Designing a minibinder against a YgjP-like metallopeptidase domain

The target is a YgjP-like metallopeptidase domain-containing protein from Pseudomonadota.

Target sequence: MGLFQTISEVRRRTARPLPETLAVEIDRRIVPVRLRVNARARRLTLRLPIGTDSPVVTVPPRVNEAAVRAFLHEHRAWLAERMARRPQPVPFRAGETVPFRGTPHLIHHDGRMRGGVRAEIGEDGVARLVVSGDPLALPRRVSTFLRREAEAAINHAVRRDTAALGVAAKAVRIRDTTSRWGSCTSDGILSFSWRVVLAPPFVLDYLVAHEVAHLVEMNHSPAFWRLVARLHPEARQGRLWLKQHGPLLHAIGPRDA

Starting binder: MIEILKEKGYLPDLPDDDDDDDGGIAQEWFENKDYLFYVSFYFENDGLEWELSKIEYKVKKKK

Backbone model:
Amino acid sequence: MGLFQTISEVRRRTARPLPETLAVEIDRRIVPVRLRVNARARRLTLRLPIGTDSPVVTVPPRVNEAAVRAFLHEHRAWLAERMARRPQPVPFRAGETVPFRGTPHLIHHDGRMRGGVRAEIGEDGVARLVVSGDPLALPRRVSTFLRREAEAAINHAVRRDTAALGVAAKAVRIRDTTSRWGSCTSDGILSFSWRVVLAPPFVLDYLVAHEVAHLVEMNHSPAFWRLVARLHPEARQGRLWLKQHGPLLHAIGPRDA
Amino acid sequence: MIEILKEKGYLPDLPDDDDDDDGGIAQEWFENKDYLFYVSFYFENDGLEWELSKIEYKVKKKK
């Protein structure tokens, strides 16, 4: 009987390719974990991408399921904490509250058929984004308003900071990247998430200073941080604010692809 | 310790600019004739840069 065990049969019986997902228990919930085998990876890597409840593990070649399960079990507390802190989406809808320049604003449709979006503080002391026009267009109108406000604030801060350093940006772009506030390419293109306008002004100033400093120092060296501090003395407070509150802002409004 | 590992280029493979996550754990192992070393690297992204925040070690004797 053993003489008829072909290489194909042995490989079928003993070859256990990793499943596309593993189900693991996290805080008494069964969580599907996606597995990505990567021939070039040297490490097991665990991540929880923003905007999904599906963790991802990158798996080096020749790592079996038992090793992946042991890795996930060892780090289950980390994963549980991240999943518990994942902010719930906040859509643009009348009655929702969203930050604008660091202050909570109630989204309110005023019932008028004409007009745009404005930020105001009512006589009751409540800050509002007041929306007019077709109620079905409210999400788009709020998005357009916030992106316009972001563009104005970012361009102003970029002009200030580039002048202070005696440099120029090749271009300034307003984007919606899910995990990044801003970036600077090697040829001097600055990009920013519109969501920076949701943060307090001192945080927006820090974010712009950070990217403008990259026009001079591409690495996060001591020289880079001295430039950031020169442009924005509250840089430390801005960094702390982003670490504490930044994830909440990524959950607000729609996301571009 | 973390500074030395950064200077020697001993960081895990970090996501590129377009990744949609704010942190992770990378684990690898090293060995000599007597011991297995498991090293876990914790990394964070504050939306501007990736940063190594913690390193944990586990050592097992080979038998």

All structures and binding outcomes here are computed predictions, and none has been measured.

Trial 1. In which direction is affinity predicted to shift with the binder substitutions Gly23→Ser + Ile25→Leu + Glu28→Leu + Phe41→Gly?

Prediction: Sharply downward, with no reliable pose. In the starting binder, Ile25 on the first strand pairs its backbone with target Leu46 and packs against His75 and Trp78, while Glu28 forms salt bridges to target Arg42 and Arg43. Leucine cannot replace those bridges, and glycine at 41 may destabilize the second strand, but no substitution can be singled out.

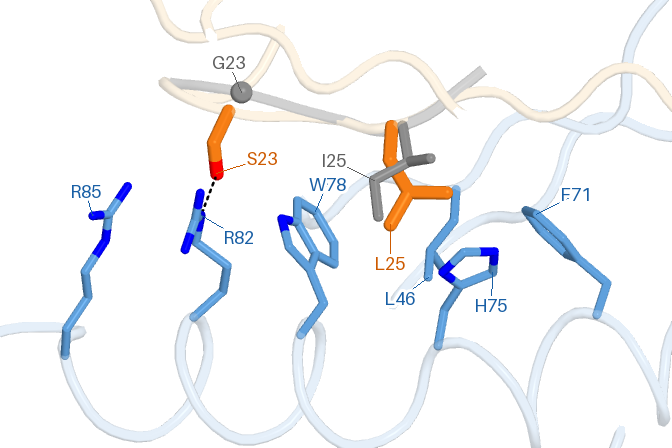
Ile25→Leu and Gly23→Ser near target Leu46, His75 and Trp78, with old side chains gray, new ones orange and target residues blue. Dashes in these pictures mark polar contacts in a single prediction; a bond that most other predictions lack is treated as absent in the text.

Trial 2. Is Asp21→Phe + Phe41→Tyr likely to make the binder stickier?

Prediction: No, likely unchanged. The binder's loop residue 21 gives up a salt bridge to target Arg47 and instead lays a ring against Arg47, Leu48 and Pro49. Tyr41 settles against target Arg43. The added packing may roughly repay the lost charge pair.

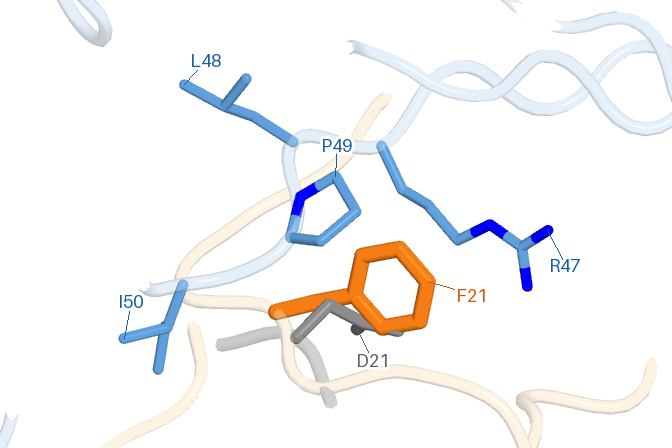
Asp21→Phe beside target Arg47, Leu48 and Pro49.

Trial 3. Quick check on Gln27→Glu: predicted gain, loss or wash?

Prediction: Wash. This first-strand residue keeps its backbone bond to target Leu44 and its packing on Phe71. Its hydrogen bond moves from target Glu74 to His75, which loses its bond to binder Ser40, so the change looks like an exchange of partners.

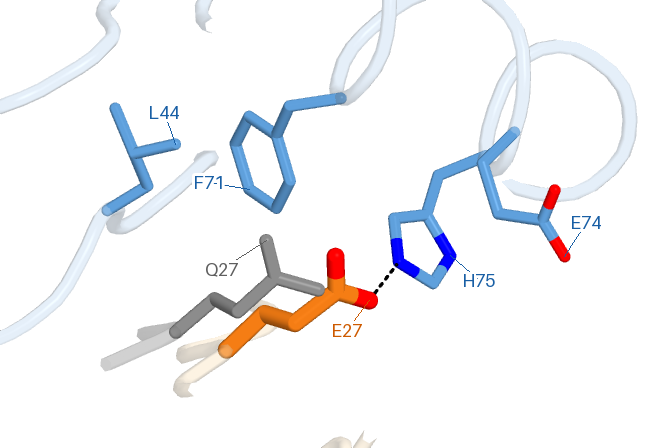
Gln27→Glu with target Leu44, Phe71, Glu74 and His75.

Trial 4. Which way should Asp19→Asn + Ala26→Leu move affinity?

Prediction: Downward. Loop residue 19 only grazes target Arg47 and Ser179 in either form, and strand residue 26 rests on target Arg43 in both. The contacts explain little, though removing a negative charge near an arginine could contribute.

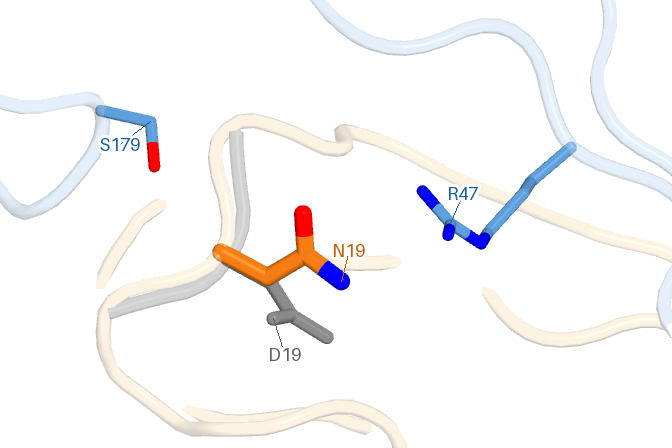
Asp19→Asn near target Arg47 and Ser179.

Trial 5. Is Ile25→His + Asp46→Asn + Leu48→Ile + Glu49→Asp likely to tighten binding?

Prediction: No, binding is likely far weaker, and no dependable pose emerges. In the loop between the binder's second and third strands, Asp46 bonded through its backbone to target Trp181, Leu48 nestled against Tyr206, Leu207 and His210, and Glu49 reached His220 and Arg239. Altering this loop while making Ile25 more polar may disturb separate anchors at once.

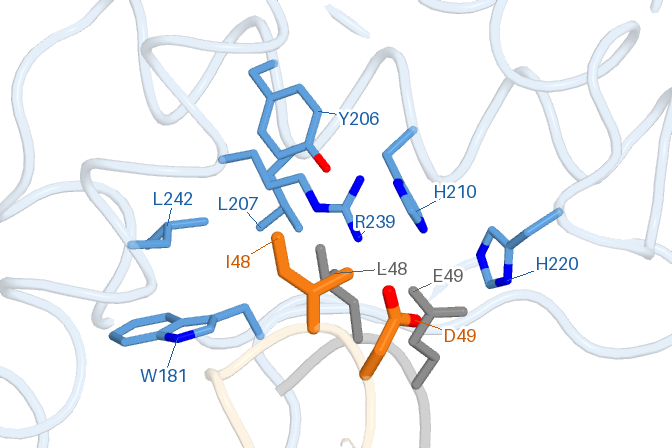
Leu48→Ile and Glu49→Asp among target Tyr206, Leu207, His210, His220 and Arg239.

Trial 6. Does Asp21→Tyr come out as a predicted gain, loss or wash?

Prediction: Gain, and this becomes the running best. Tyrosine packs on target Arg47 without aspartate's salt bridge, and binder Asp22 loses a backbone bond to target Arg82. An aromatic ring can lie favorably along an arginine, but phenylalanine brought no gain in trial 2. The hydroxyl may matter, or the accompanying Phe41→Tyr may have masked a benefit there.

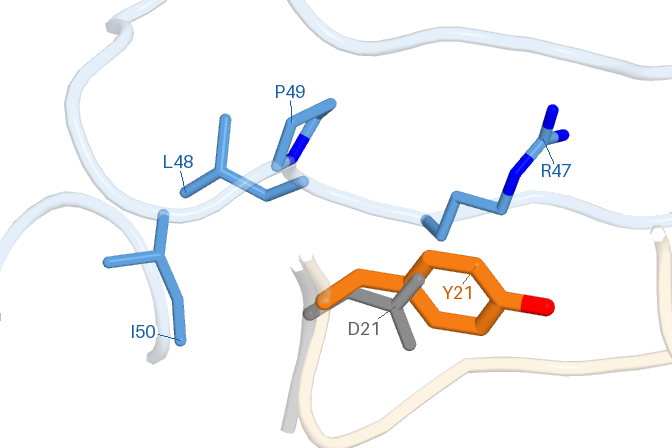
Asp21→Tyr beside target Arg47, Leu48 and Pro49.

Trial 7. Predict how affinity shifts with Asp20→Glu + Gly23→Ser + Glu28→Lys + Glu49→Ala.

Prediction: Steeply downward. Lys28 puts a positive charge beside target Arg43, where glutamate formed a salt bridge. Ala49 cannot bridge to target Arg239, and Glu20 loses aspartate's hydrogen bond to target Ser179. Ser23 adds a backbone bond to target Leu48, apparently too little to compensate. Charge reversal is a plausible culprit, but is not tested alone.

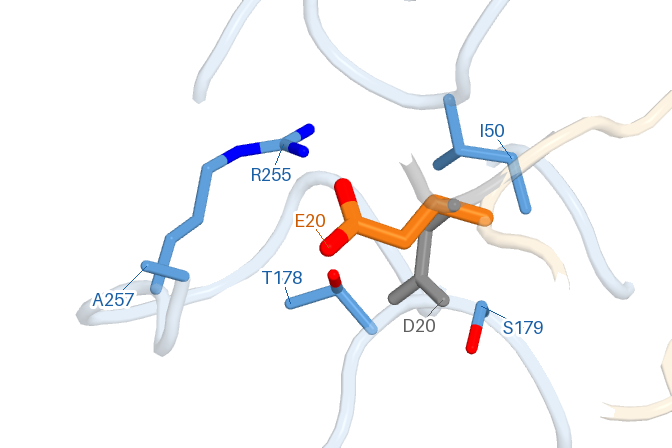
Asp20→Glu near target Ile50, Thr178 and Ser179.

Trial 8. Should Ala26→Val + Gln27→Leu + Ser40→Asp + Glu49→Tyr make the binder stickier?

Prediction: No, likely much less sticky. The binder shifts position, and none of the new residues holds a lasting contact. Gone are Gln27's backbone pairing with target Leu44 and its bonds to Glu74 and His75, along with Ser40's bond to His75 and Glu49's bridge to Arg239. Which substitution drives the shift is unresolved.

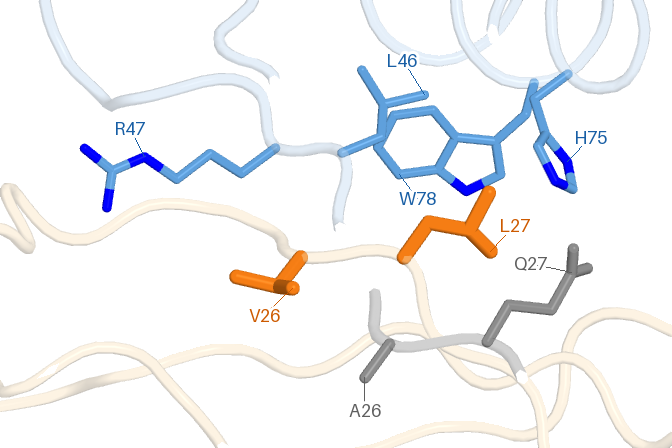
Gln27→Leu and Ala26→Val, with the old binder laid onto the new pose, near target Leu46, Arg47, His75 and Trp78.

Trial 9. Gain, loss or wash: what is expected of Gly23→Ala + Phe30→Met + Glu49→Arg + Glu56→Phe?

Prediction: A large loss, with no credible pose. Binder Phe30 had packed on target Phe4, and arginine at 49 would bring a like charge toward target Arg239. Gly23 lay close to target Leu48 and Arg82, where room may be limited. Every set that replaces this glycine has fared badly, though always with other changes present.

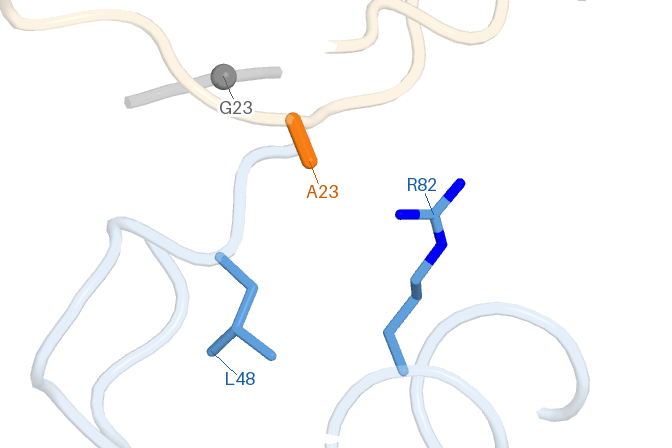
Gly23→Ala near target Leu48 and Arg82.

Trial 10. In which direction is Gly24→Phe likely to push affinity?

Prediction: Neither; affinity likely stays put. Like glycine, the ring at this first-strand position merely brushes target Leu46, Arg47 and Trp78. Binder Asp19 gains contacts with target Thr177 and Thr178 while binder Pro15 and Asp17 lose others. The extra bulk seems tolerated but unused.

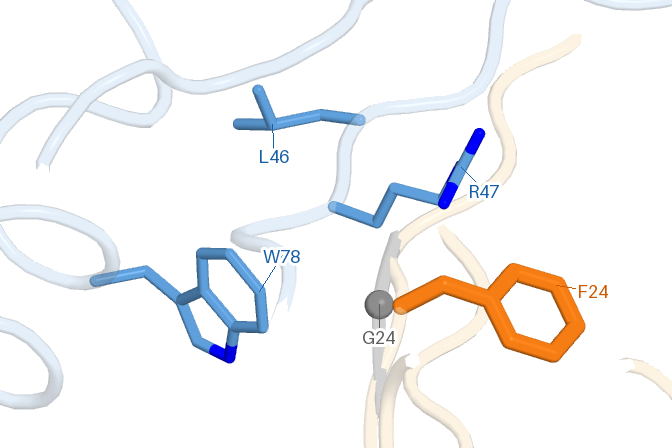
Gly24→Phe near target Leu46, Arg47 and Trp78.

Trial 11. Is Gly24→Glu + Glu56→Asp likely to strengthen the binder's hold?

Prediction: Yes, likely stronger, and both substitutions join Tyr21 in the running best. Glu24 packs on target Thr45 and Arg47 and forms a salt bridge with the latter, while binder Asp17 and Asp18 engage target Arg180. Third-strand residue 56 goes from skimming target His75 to no stable contact. Glu24 is thus the likelier contributor, although the pair is not separated.

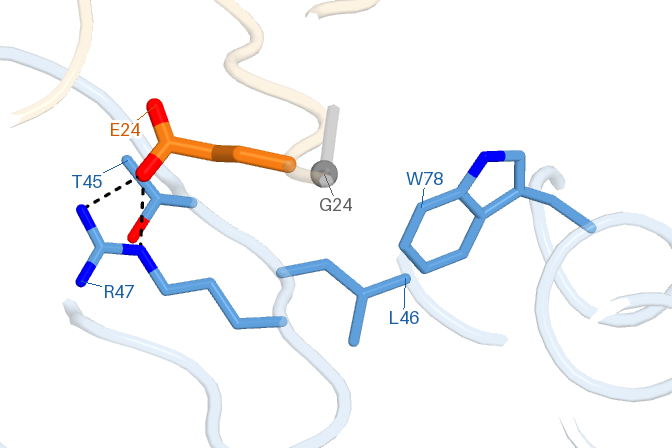
Gly24→Glu with target Thr45, Leu46, Arg47 and Trp78.

Trial 12. Quick check on Ala26→Pro: predicted gain, loss or wash?

Prediction: Loss, even though proline packs on target Arg43, which alanine now only grazes. Binder Asp16 also loses a salt bridge to target Arg47. Proline lacks a backbone NH and restricts the chain, so it may strain the strand between Ile25 and Gln27, the binder residues that pair with the target.

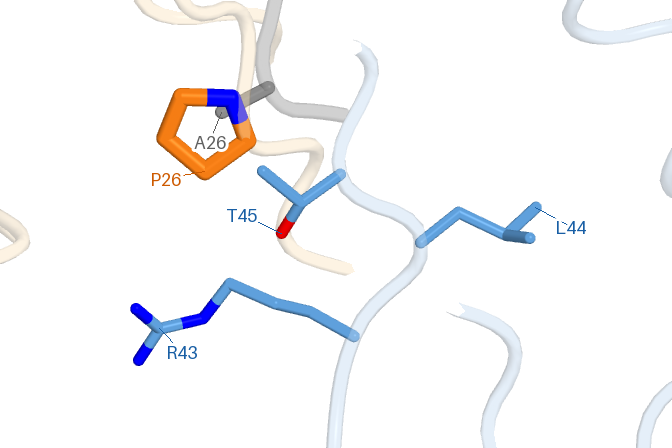
Ala26→Pro beside target Arg43, Leu44 and Thr45.

Trial 13. Predict the direction in which Glu49→His shifts affinity.

Prediction: Neither up nor down. Histidine gives up the salt bridge to target Arg239 and the hydrogen bond to His220, but packs against both His220 and Trp225. Ring contacts appear to stand in for the charge, so this loop position need not be acidic.

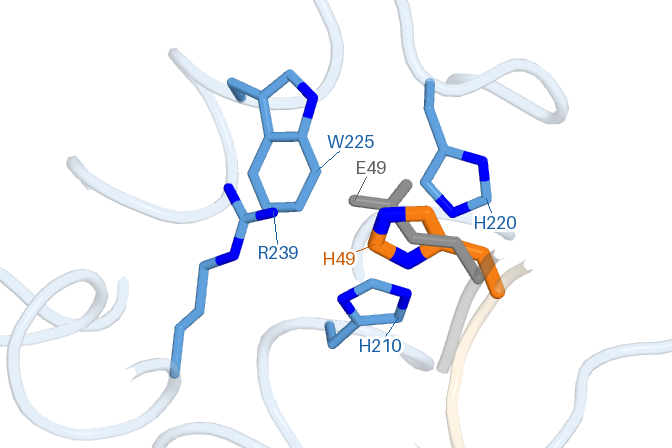
Glu49→His among target His210, His220, Trp225 and Arg239.

Trial 14. Is Tyr38→Phe likely to make the binder stickier?

Prediction: No, likely about the same. Neither ring at this second-strand position keeps in touch with the target, so the hydroxyl probably has no interface role. Elsewhere, binder Tyr21 trades packing on target Leu48 and Pro49 for a hydrogen bond to Arg47.

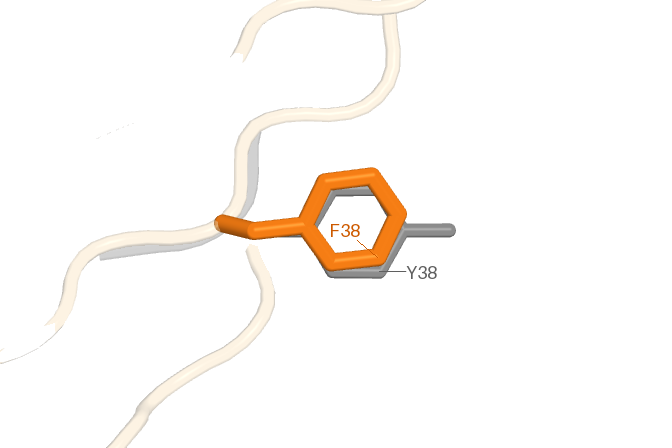
Tyr38→Phe, with no target residue close enough to be drawn.

Trial 15. Is Pro12→Ile a predicted gain, loss or wash?

Prediction: Wash. Proline in this loop makes only glancing contact with target Arg43, and isoleucine makes none that persists. Binder Tyr10 and Asp13 pick up contacts with target Arg42, while binder Glu28 loses its bridge to Arg43, changes that may cancel.

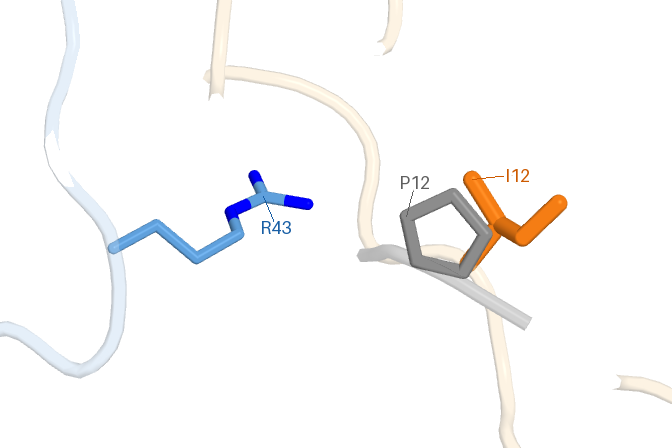
Pro12→Ile near target Arg43.

Trial 16. Which way should Leu11→Phe + Tyr38→Phe + Ser40→Asp + Glu49→His move affinity?

Prediction: Upward, and all of them enter the running best. Asp40 keeps serine's hydrogen bond to target His75 and adds packing there, despite the nearby like charge of Glu74. His49 again lies on target His220 and Trp225, Phe38 skims target Glu9 and Val10, and Phe11 stays off the interface. Binder Asp13, Glu24 and Trp29 gain contacts with target Arg43. Phe38 and His49 were each neutral alone, which points to Phe11, Asp40 or the combination. Asp40 also appeared in trial 8, so its effect may depend on its companions.

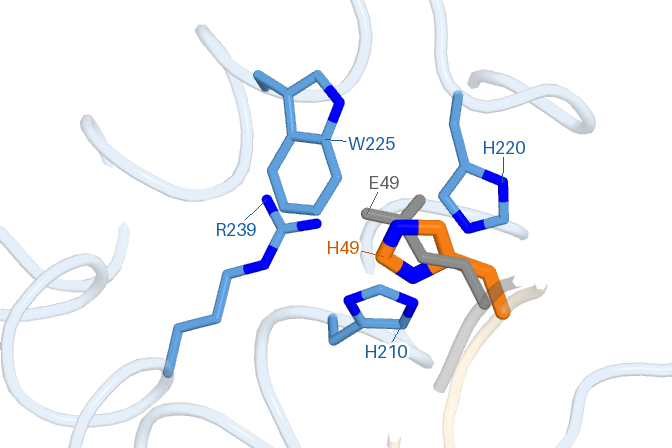
Glu49→His with target His210, His220, Trp225 and Arg239.

Trial 17. Is Glu24→Leu likely to tighten binding?

Prediction: No, it likely weakens it greatly, leaving no trustworthy pose. Glu24 had been bridging target Arg43 and Arg47 and packing on Thr45. Leucine offers similar bulk without the charge. Since glycine and phenylalanine both allowed docking in earlier designs, the interface may have come to depend on these bridges, or leucine may fit especially poorly.

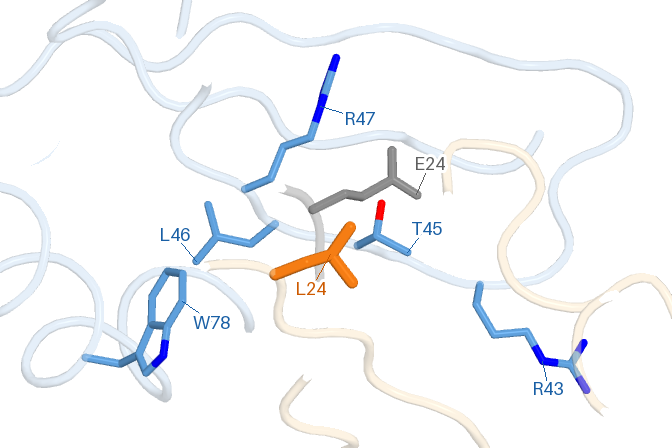
Glu24→Leu near target Arg43, Thr45 and Arg47.

The best design overall is that of trial 16, which has a confidently modelled interface and is predicted to bind far better than the start. It carries Leu11→Phe + Asp21→Tyr + Gly24→Glu + Tyr38→Phe + Ser40→Asp + Glu49→His + Glu56→Asp.

Final binder: MIEILKEKGYFPDLPDDDDDYDGEIAQEWFENKDYLFFVDFYFENDGLHWELSKIDYKVKKKK

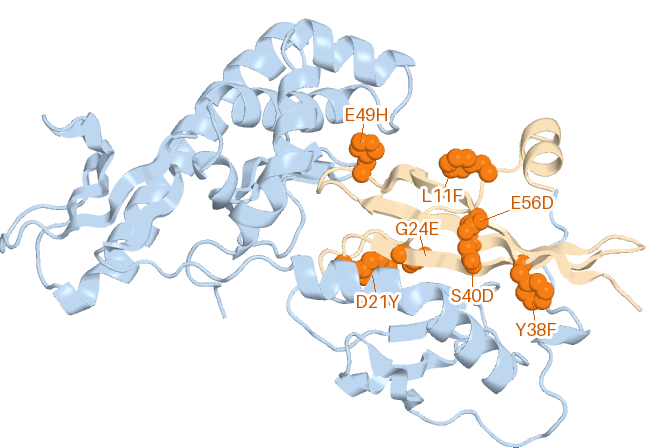
The final complex, with the target pale blue, the binder pale orange and side chains that differ from the start as orange spheres.

The predictions favor a binder strand that pairs with target Leu44 and Leu46 through positions 27 and 25. Around it, the final model places hydrophobic Ile25 against target Phe71, His75 and Trp78, Trp29 against Ile7, Val10 and Val63, and hydrogen-bonding side chains at 40 and 42 beside His75.

The target's arginines mostly call for acids: binder Glu24 and Glu28 at Arg43, Glu24 again at Arg47, Asp22 and Glu44 at Arg82, and Asp17 at Arg180. Position 21 is an exception, where tyrosine is favored over aspartate. In the loop at the other anchor, binder Leu48 fills the patch formed by target Tyr206, Leu207 and His210, and either glutamate or histidine suits position 49.

The clearest things to avoid are proline at 26 and leucine in place of Glu24. On weaker evidence, drawn from combined substitutions, the predictions also favor keeping Gly23, Ile25 and Leu48 and placing no positive charge at 28 or 49.